# A nanobody against MtaR

A phenylalanine stands out in this site on MtaR, a bacterial LysR-family regulator of methionine biosynthesis and transport: it sits in a loop, whereas the rest of the site is helical. All structures and outcomes here came from computation, and nothing was measured in the lab.

Target sequence: MTLQQLKYAIEVANRGSMNEAAKRLFISQPSLSNAMKDLEEELRITIFERTNKGISLSKEGAEFLAYARQVVEQAELLEARYLNAKPSPQHFSVSTQTMRSR

Starting nanobody: QVQLVESGGGSVQAGGSLRLSCVASGDTFRISAMGWFRQAPGKEREGVAALLVSDGKTYYADSVKGRFTVSLDNAKNTVYLQMNSLKPEDTALYYCAAQVGRLSLVVGESFMNYWGQGTQVTVSA

Numbering runs sequentially along each chain, without an antibody scheme. Initially, the binder's CDR2 and CDR3 met that phenylalanine, target F26, while CDR3 also lay across the helices and CDR1 reached target N84. Each candidate was built from, and compared with, the current lead.

## 1. F111W

Binder F111, in CDR3, packed against target K7 and L25. In the presence of F111W, predicted binding appeared greatly enhanced, and this candidate became the current lead. W111 contacted target K7, I10 and V72, although binder E109 lost its salt bridge to target R15. The larger indole probably filled a hydrophobic patch between the helices more completely.

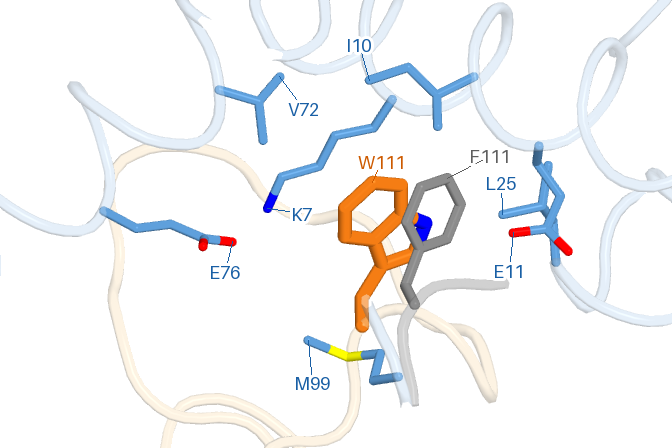
F111W near target K7, I10, L25 and V72, with the old side chain gray, the new one orange and target residues blue. Throughout, dashed lines are the polar contacts of just the one model drawn; the text follows the consensus of the predictions, so the two can differ.

## 2. L105V+G108M

In CDR3, L105 grazed target Q4, and G108 lay at the edge of target R24, L25 and F26. The L105V+G108M variant was predicted to be much the weaker binder and had no reliable pose. The loop may have needed glycine's flexibility or small size, but either mutation could have been responsible.

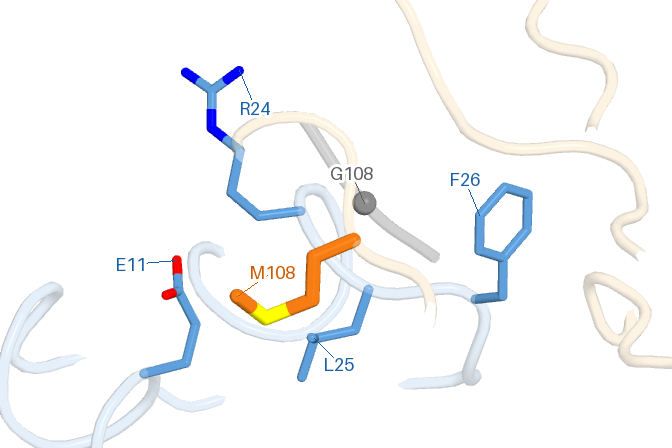
G108M beside target R24, L25 and F26.

## 3. L103R

Binder L103, in CDR3, packed against target A75 and E79, with a backbone hydrogen bond to E79. In silico, L103R lowered affinity. The arginine only brushed target E79, and binder S104 lost contact with target L3. Nonpolar packing apparently mattered more here than an opposite charge near the glutamate.

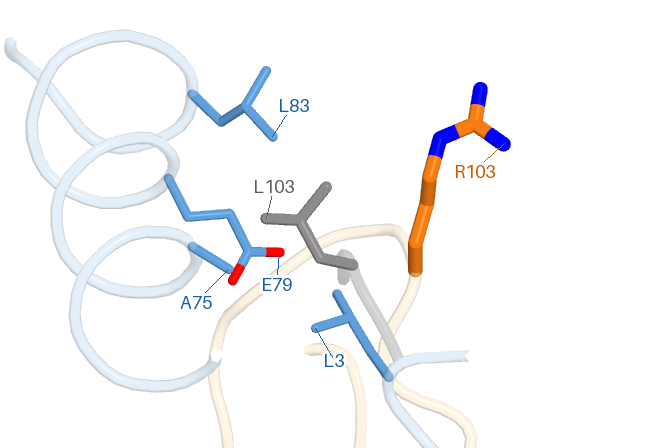
L103R with target L3, A75, E79 and L83.

## 4. Y59W

Binder Y59, in CDR2, rested against target F26. Bearing Y59W, the binder was predicted to bind far less strongly. The tryptophan kept that packing and added a hydrogen bond to the F26 backbone. Elsewhere, binder E109 gained contacts with target R15 and R24, while binder E44 approached the like-charged target E20. That repulsion or the ring's bulk may have hurt, but the contacts did not clearly explain the loss.

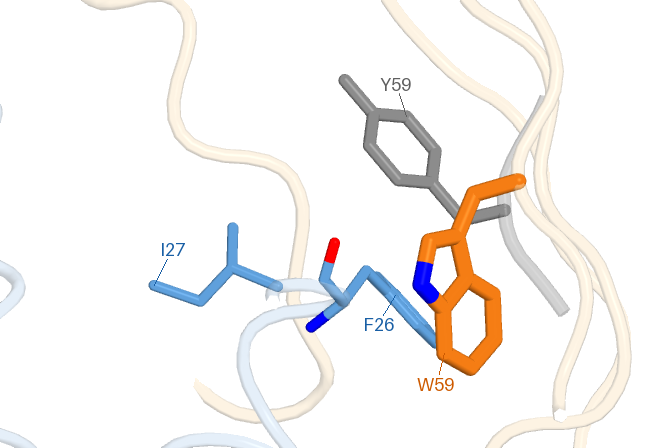
Y59W next to target F26 and I27.

## 5. S104D

Binder S104, in CDR3, touched target L3 and hydrogen-bonded to target K7. The S104D variant probably bound much worse, according to the prediction. Aspartate packed against target L3 and Q4 and hydrogen-bonded to their backbone, but bonded to K7 only through its own backbone. Binder E109 also gained contacts with target R15 and R24. Stripping water from a carboxylate in this close fit may have cost more than the new bonds returned.

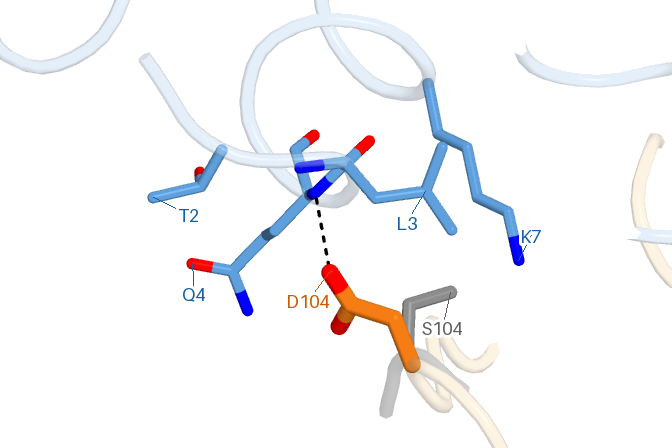
S104D among target T2, L3, Q4 and K7.

## 6. E109T+M112K

In CDR3, E109 formed a salt bridge with target R24, and M112 had no lasting target contact. The E109T+M112K pair sharply reduced predicted affinity, leaving no dependable pose. Removing the acid that paired with an arginine was a plausible cause, though its effect could not be separated from that of M112K.

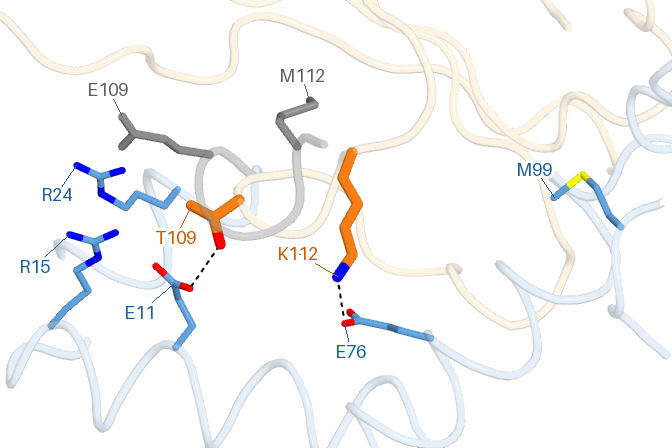
E109T+M112K with target E11, R15, R24, E76 and M99.

## 7. M112E

This mutation changed only M112, the CDR3 residue that made no consistent contact with the target. With M112E present, modelled binding appeared greatly diminished, and the complex could not be placed confidently. Lost contacts could not explain this. Methionine may have supported the loop's shape in a way that neither glutamate nor lysine could.

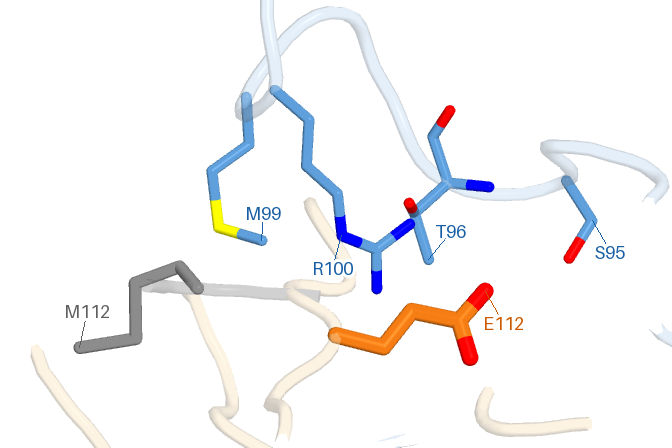
M112E laid onto the earlier design's pose, near target S95, T96, M99 and R100.

## 8. R102I+W111D

In CDR3, the R102 backbone hydrogen-bonded to target E79, while W111 lay against target K7, I10 and V72. The R102I+W111D variant was computed to be a far weaker binder, with no trustworthy pose. Putting a small acid on a hydrophobic patch was the likelier cause, although R102I may have contributed.

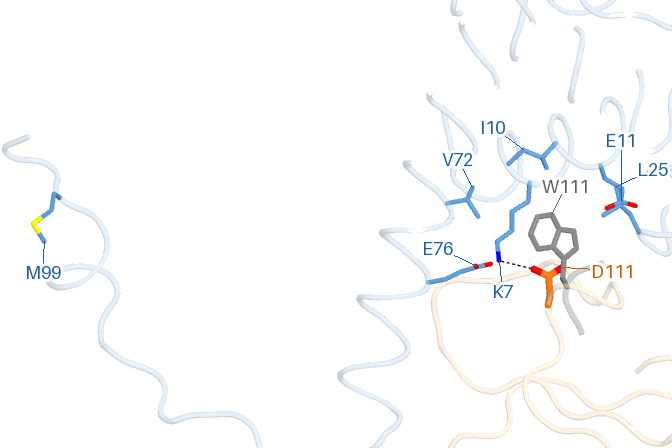
W111D facing target K7, I10, E11 and V72.

## 9. N113H

Binder N113, late in CDR3, had no stable contact with the target. In silico, N113H raised affinity, and it joined F111W in the current lead. Histidine hydrogen-bonded to target E76, probably because its ring could reach an acid that asparagine had missed. Binder R30 also gained a hydrogen bond to the target L83 backbone, while binder E44 came near the like-charged target E20.

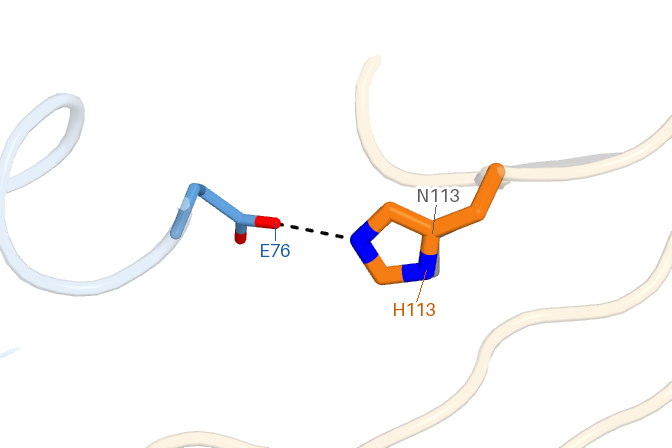
N113H by target E76, with the old binder laid onto the new pose.

## 10. R30S+H113N

Binder R30, in CDR1, packed against target L83 and N84 and hydrogen-bonded to the L83 backbone; binder H113 bonded to target E76. Bearing R30S+H113N, the binder had about the same predicted strength, so the current lead stayed. S30 kept the bond to L83, and N113 bonded to the target K86 backbone instead of E76. The serine may have offset the loss of histidine.

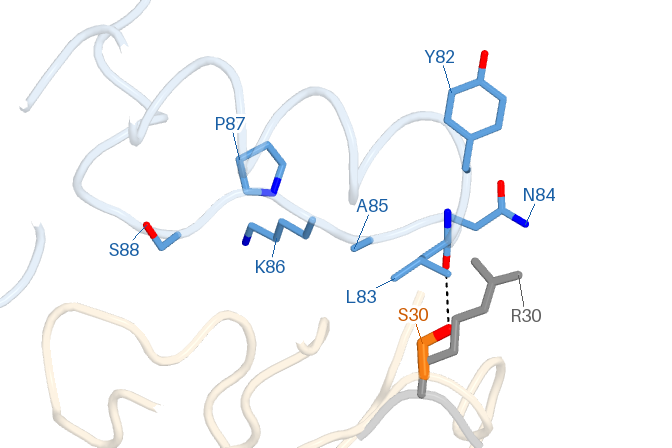
R30S beside target L83, N84 and K86.

## 11. W111S

Binder W111 covered target K7, I10 and V72. The W111S variant was expected to bind far worse. Serine made no lasting contact, and binder H113 lost its bond to target E76. Together with F111W, this suggested that a large ring here both filled the patch and steadied the neighboring part of CDR3.

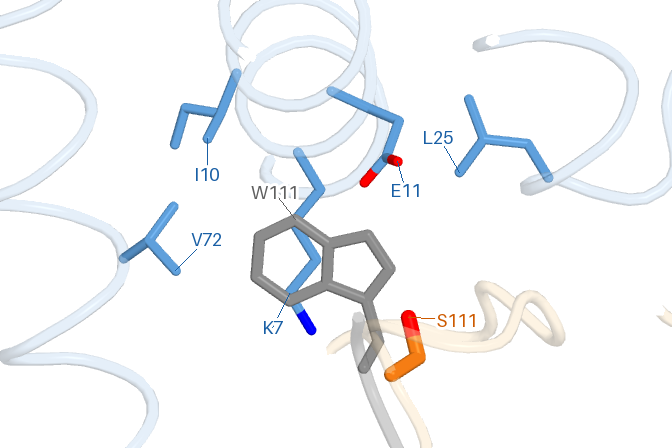
W111S opposite target K7, I10 and V72.

## 12. Y59Q+S104R

Binder Y59 leaned on target F26, and binder S104 contacted target L3 and hydrogen-bonded to K7. The Y59Q+S104R pair greatly reduced computed affinity, and no convincing pose emerged. Glutamine removed an aromatic partner for F26, while arginine brought bulk and positive charge close to K7. Either could have disrupted the interface.

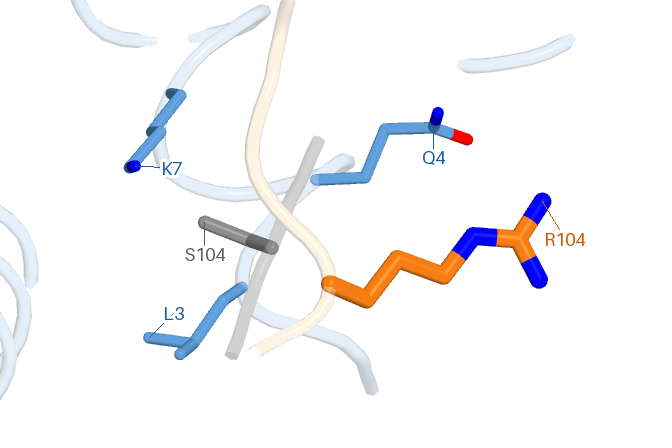
S104R near target L3, Q4 and K7.

## 13. R102L+V107F

In CDR3, R102 bonded through its backbone to target E79, and V107 packed against target F26. With R102L+V107F, predicted binding appeared much diminished. Both contacts survived, and L102 also touched target L83. Binder E44, R45 and W111 gained polar contacts with target R15, R24 and E11, respectively. However, binder A50 lost target F26, and binder S104 lost its hydrogen bond to target K7. The added ring may have crowded F26, but neither mutation was tested alone.

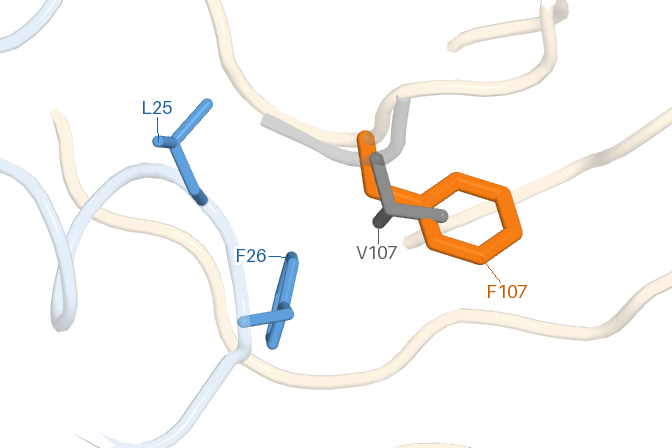
V107F against target L25 and F26.

## 14. R30S+V53T

Binder R30 contacted target L83 and N84, while V53, in CDR2, had no persistent target contact. The R30S+V53T variant was predicted to be the stronger binder and became the current lead, retaining F111W and N113H. S30 packed against target L83 without the hydrogen bond, and T53 stayed off the interface. Binder L103 gained packing with target L3, and the backbones of binder R45 and S104 bonded to target R24 and K7, respectively. The binder may have settled more closely; candidate 10 hinted that R30S helped, but the share of V53T remained unknown.

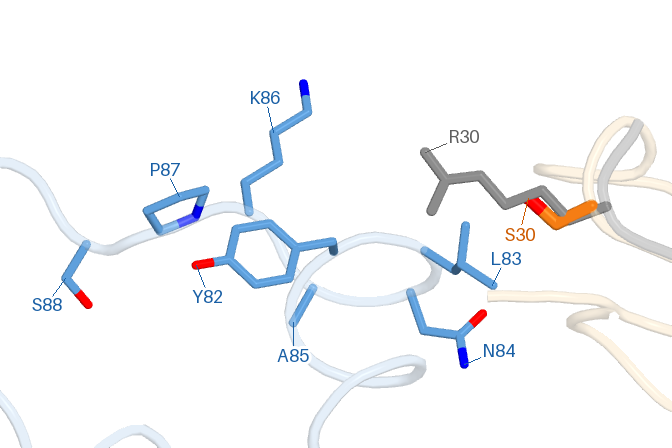
R30S alongside target Y82, L83 and N84.

## 15. A50Y

Binder A50, in CDR2, sat against target F26. In silico, A50Y lowered affinity substantially. The tyrosine made no steady contact with the target. Alanine's methyl group probably left room for F26 that a large ring could not preserve.

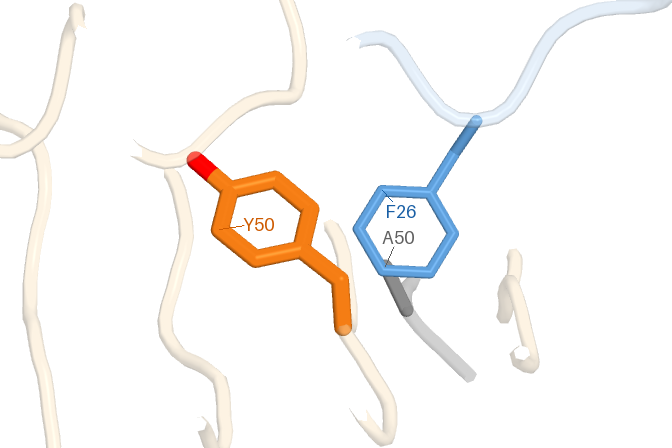
A50Y near target F26.

## 16. S104E+V106E

In CDR3, S104 packed against target L3 and K7 and hydrogen-bonded to K7, while V106 nestled among target Q4, K7 and Y8. Bearing S104E+V106E, the binder was modelled as binding far less strongly and lacked a credible pose. Despite the nearby lysine, this snug surface seemed unsuited to long acidic side chains, though the two effects were not separated.

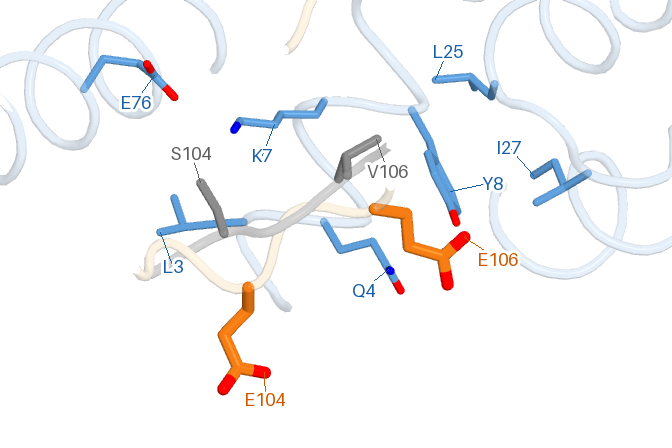
S104E+V106E laid onto the earlier design's pose, near target L3, Q4, K7 and Y8.

## 17. L103D

Binder L103 packed against target L3, A75 and E79, keeping its backbone bond to E79. The L103D variant probably bound much worse, as modelled. Aspartate retained the E79 contacts but lost L3 and A75, and placed negative charge near target E76 and E79. Binder S30 and S104 also lost contacts, although binder E109 gained a backbone bond to target R24. As with L103R, lost nonpolar packing likely hurt, compounded here by repulsion.

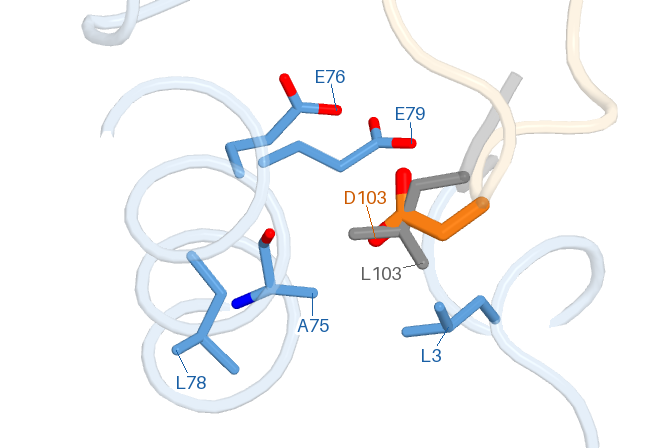
L103D among target L3, A75, E76 and E79.

## 18. V107P

Binder V107 lay against target F26. The V107P mutation markedly reduced predicted affinity. Proline only skimmed target R24, L25 and F26, and binder R45 lost its backbone bond to R24. The rigid ring may have bent CDR3 away from the packing that valine provided.

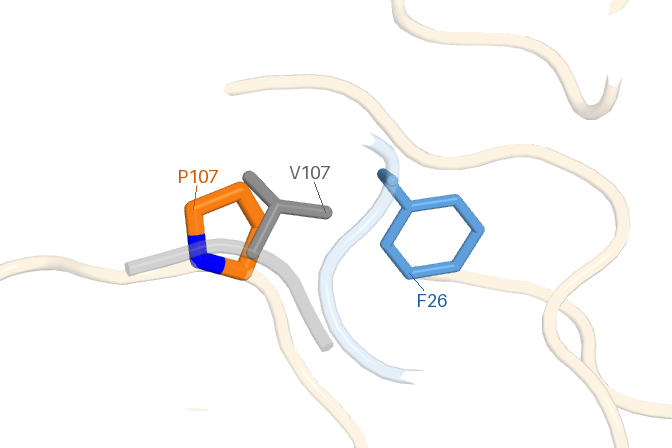
V107P next to target F26.

## What the predictions favor

The best design carried R30S+V53T+F111W+N113H. It had a confidently modelled interface and was predicted to bind far better than the starting nanobody.

Final sequence: QVQLVESGGGSVQAGGSLRLSCVASGDTFSISAMGWFRQAPGKEREGVAALLTSDGKTYYADSVKGRFTVSLDNAKNTVYLQMNSLKPEDTALYYCAAQVGRLSLVVGESWMHYWGQGTQVTVSA

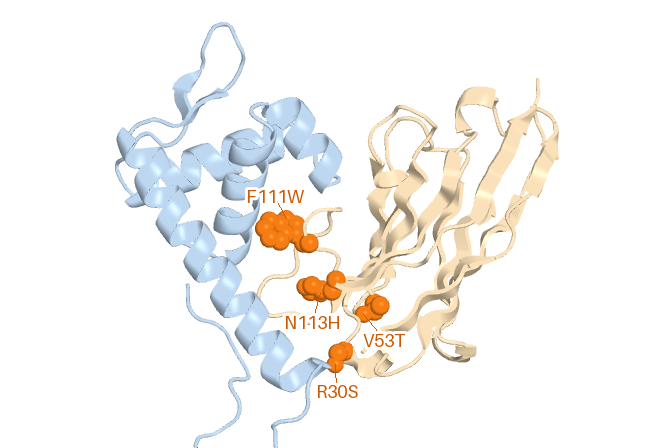
The whole final complex, with the target pale blue, the binder pale orange and side chains that differ from the start as orange spheres.

The predictions favor a large aromatic, tryptophan, at binder position 111 against target K7, I10 and V72, and a nonpolar leucine at 103 against target L3, A75 and E79. Target F26 is best served by a close-fitting cradle of binder F37, A50, Y59 and V107. Binder S104 and V106 supply compact, uncharged side chains along the target's first helix.

Around this core, the models favor histidine at binder 113 for target E76 and accept a small serine at 30. They also pair binder E109 with target R24 and binder S110 with target E11, although those contributions were not isolated.

The predictions argue against extra bulk around target F26, a small residue at binder 111, proline at 107, and charge at 103, 104 or 112. Even beside an oppositely charged target residue, an added charge was no substitute for a good fit.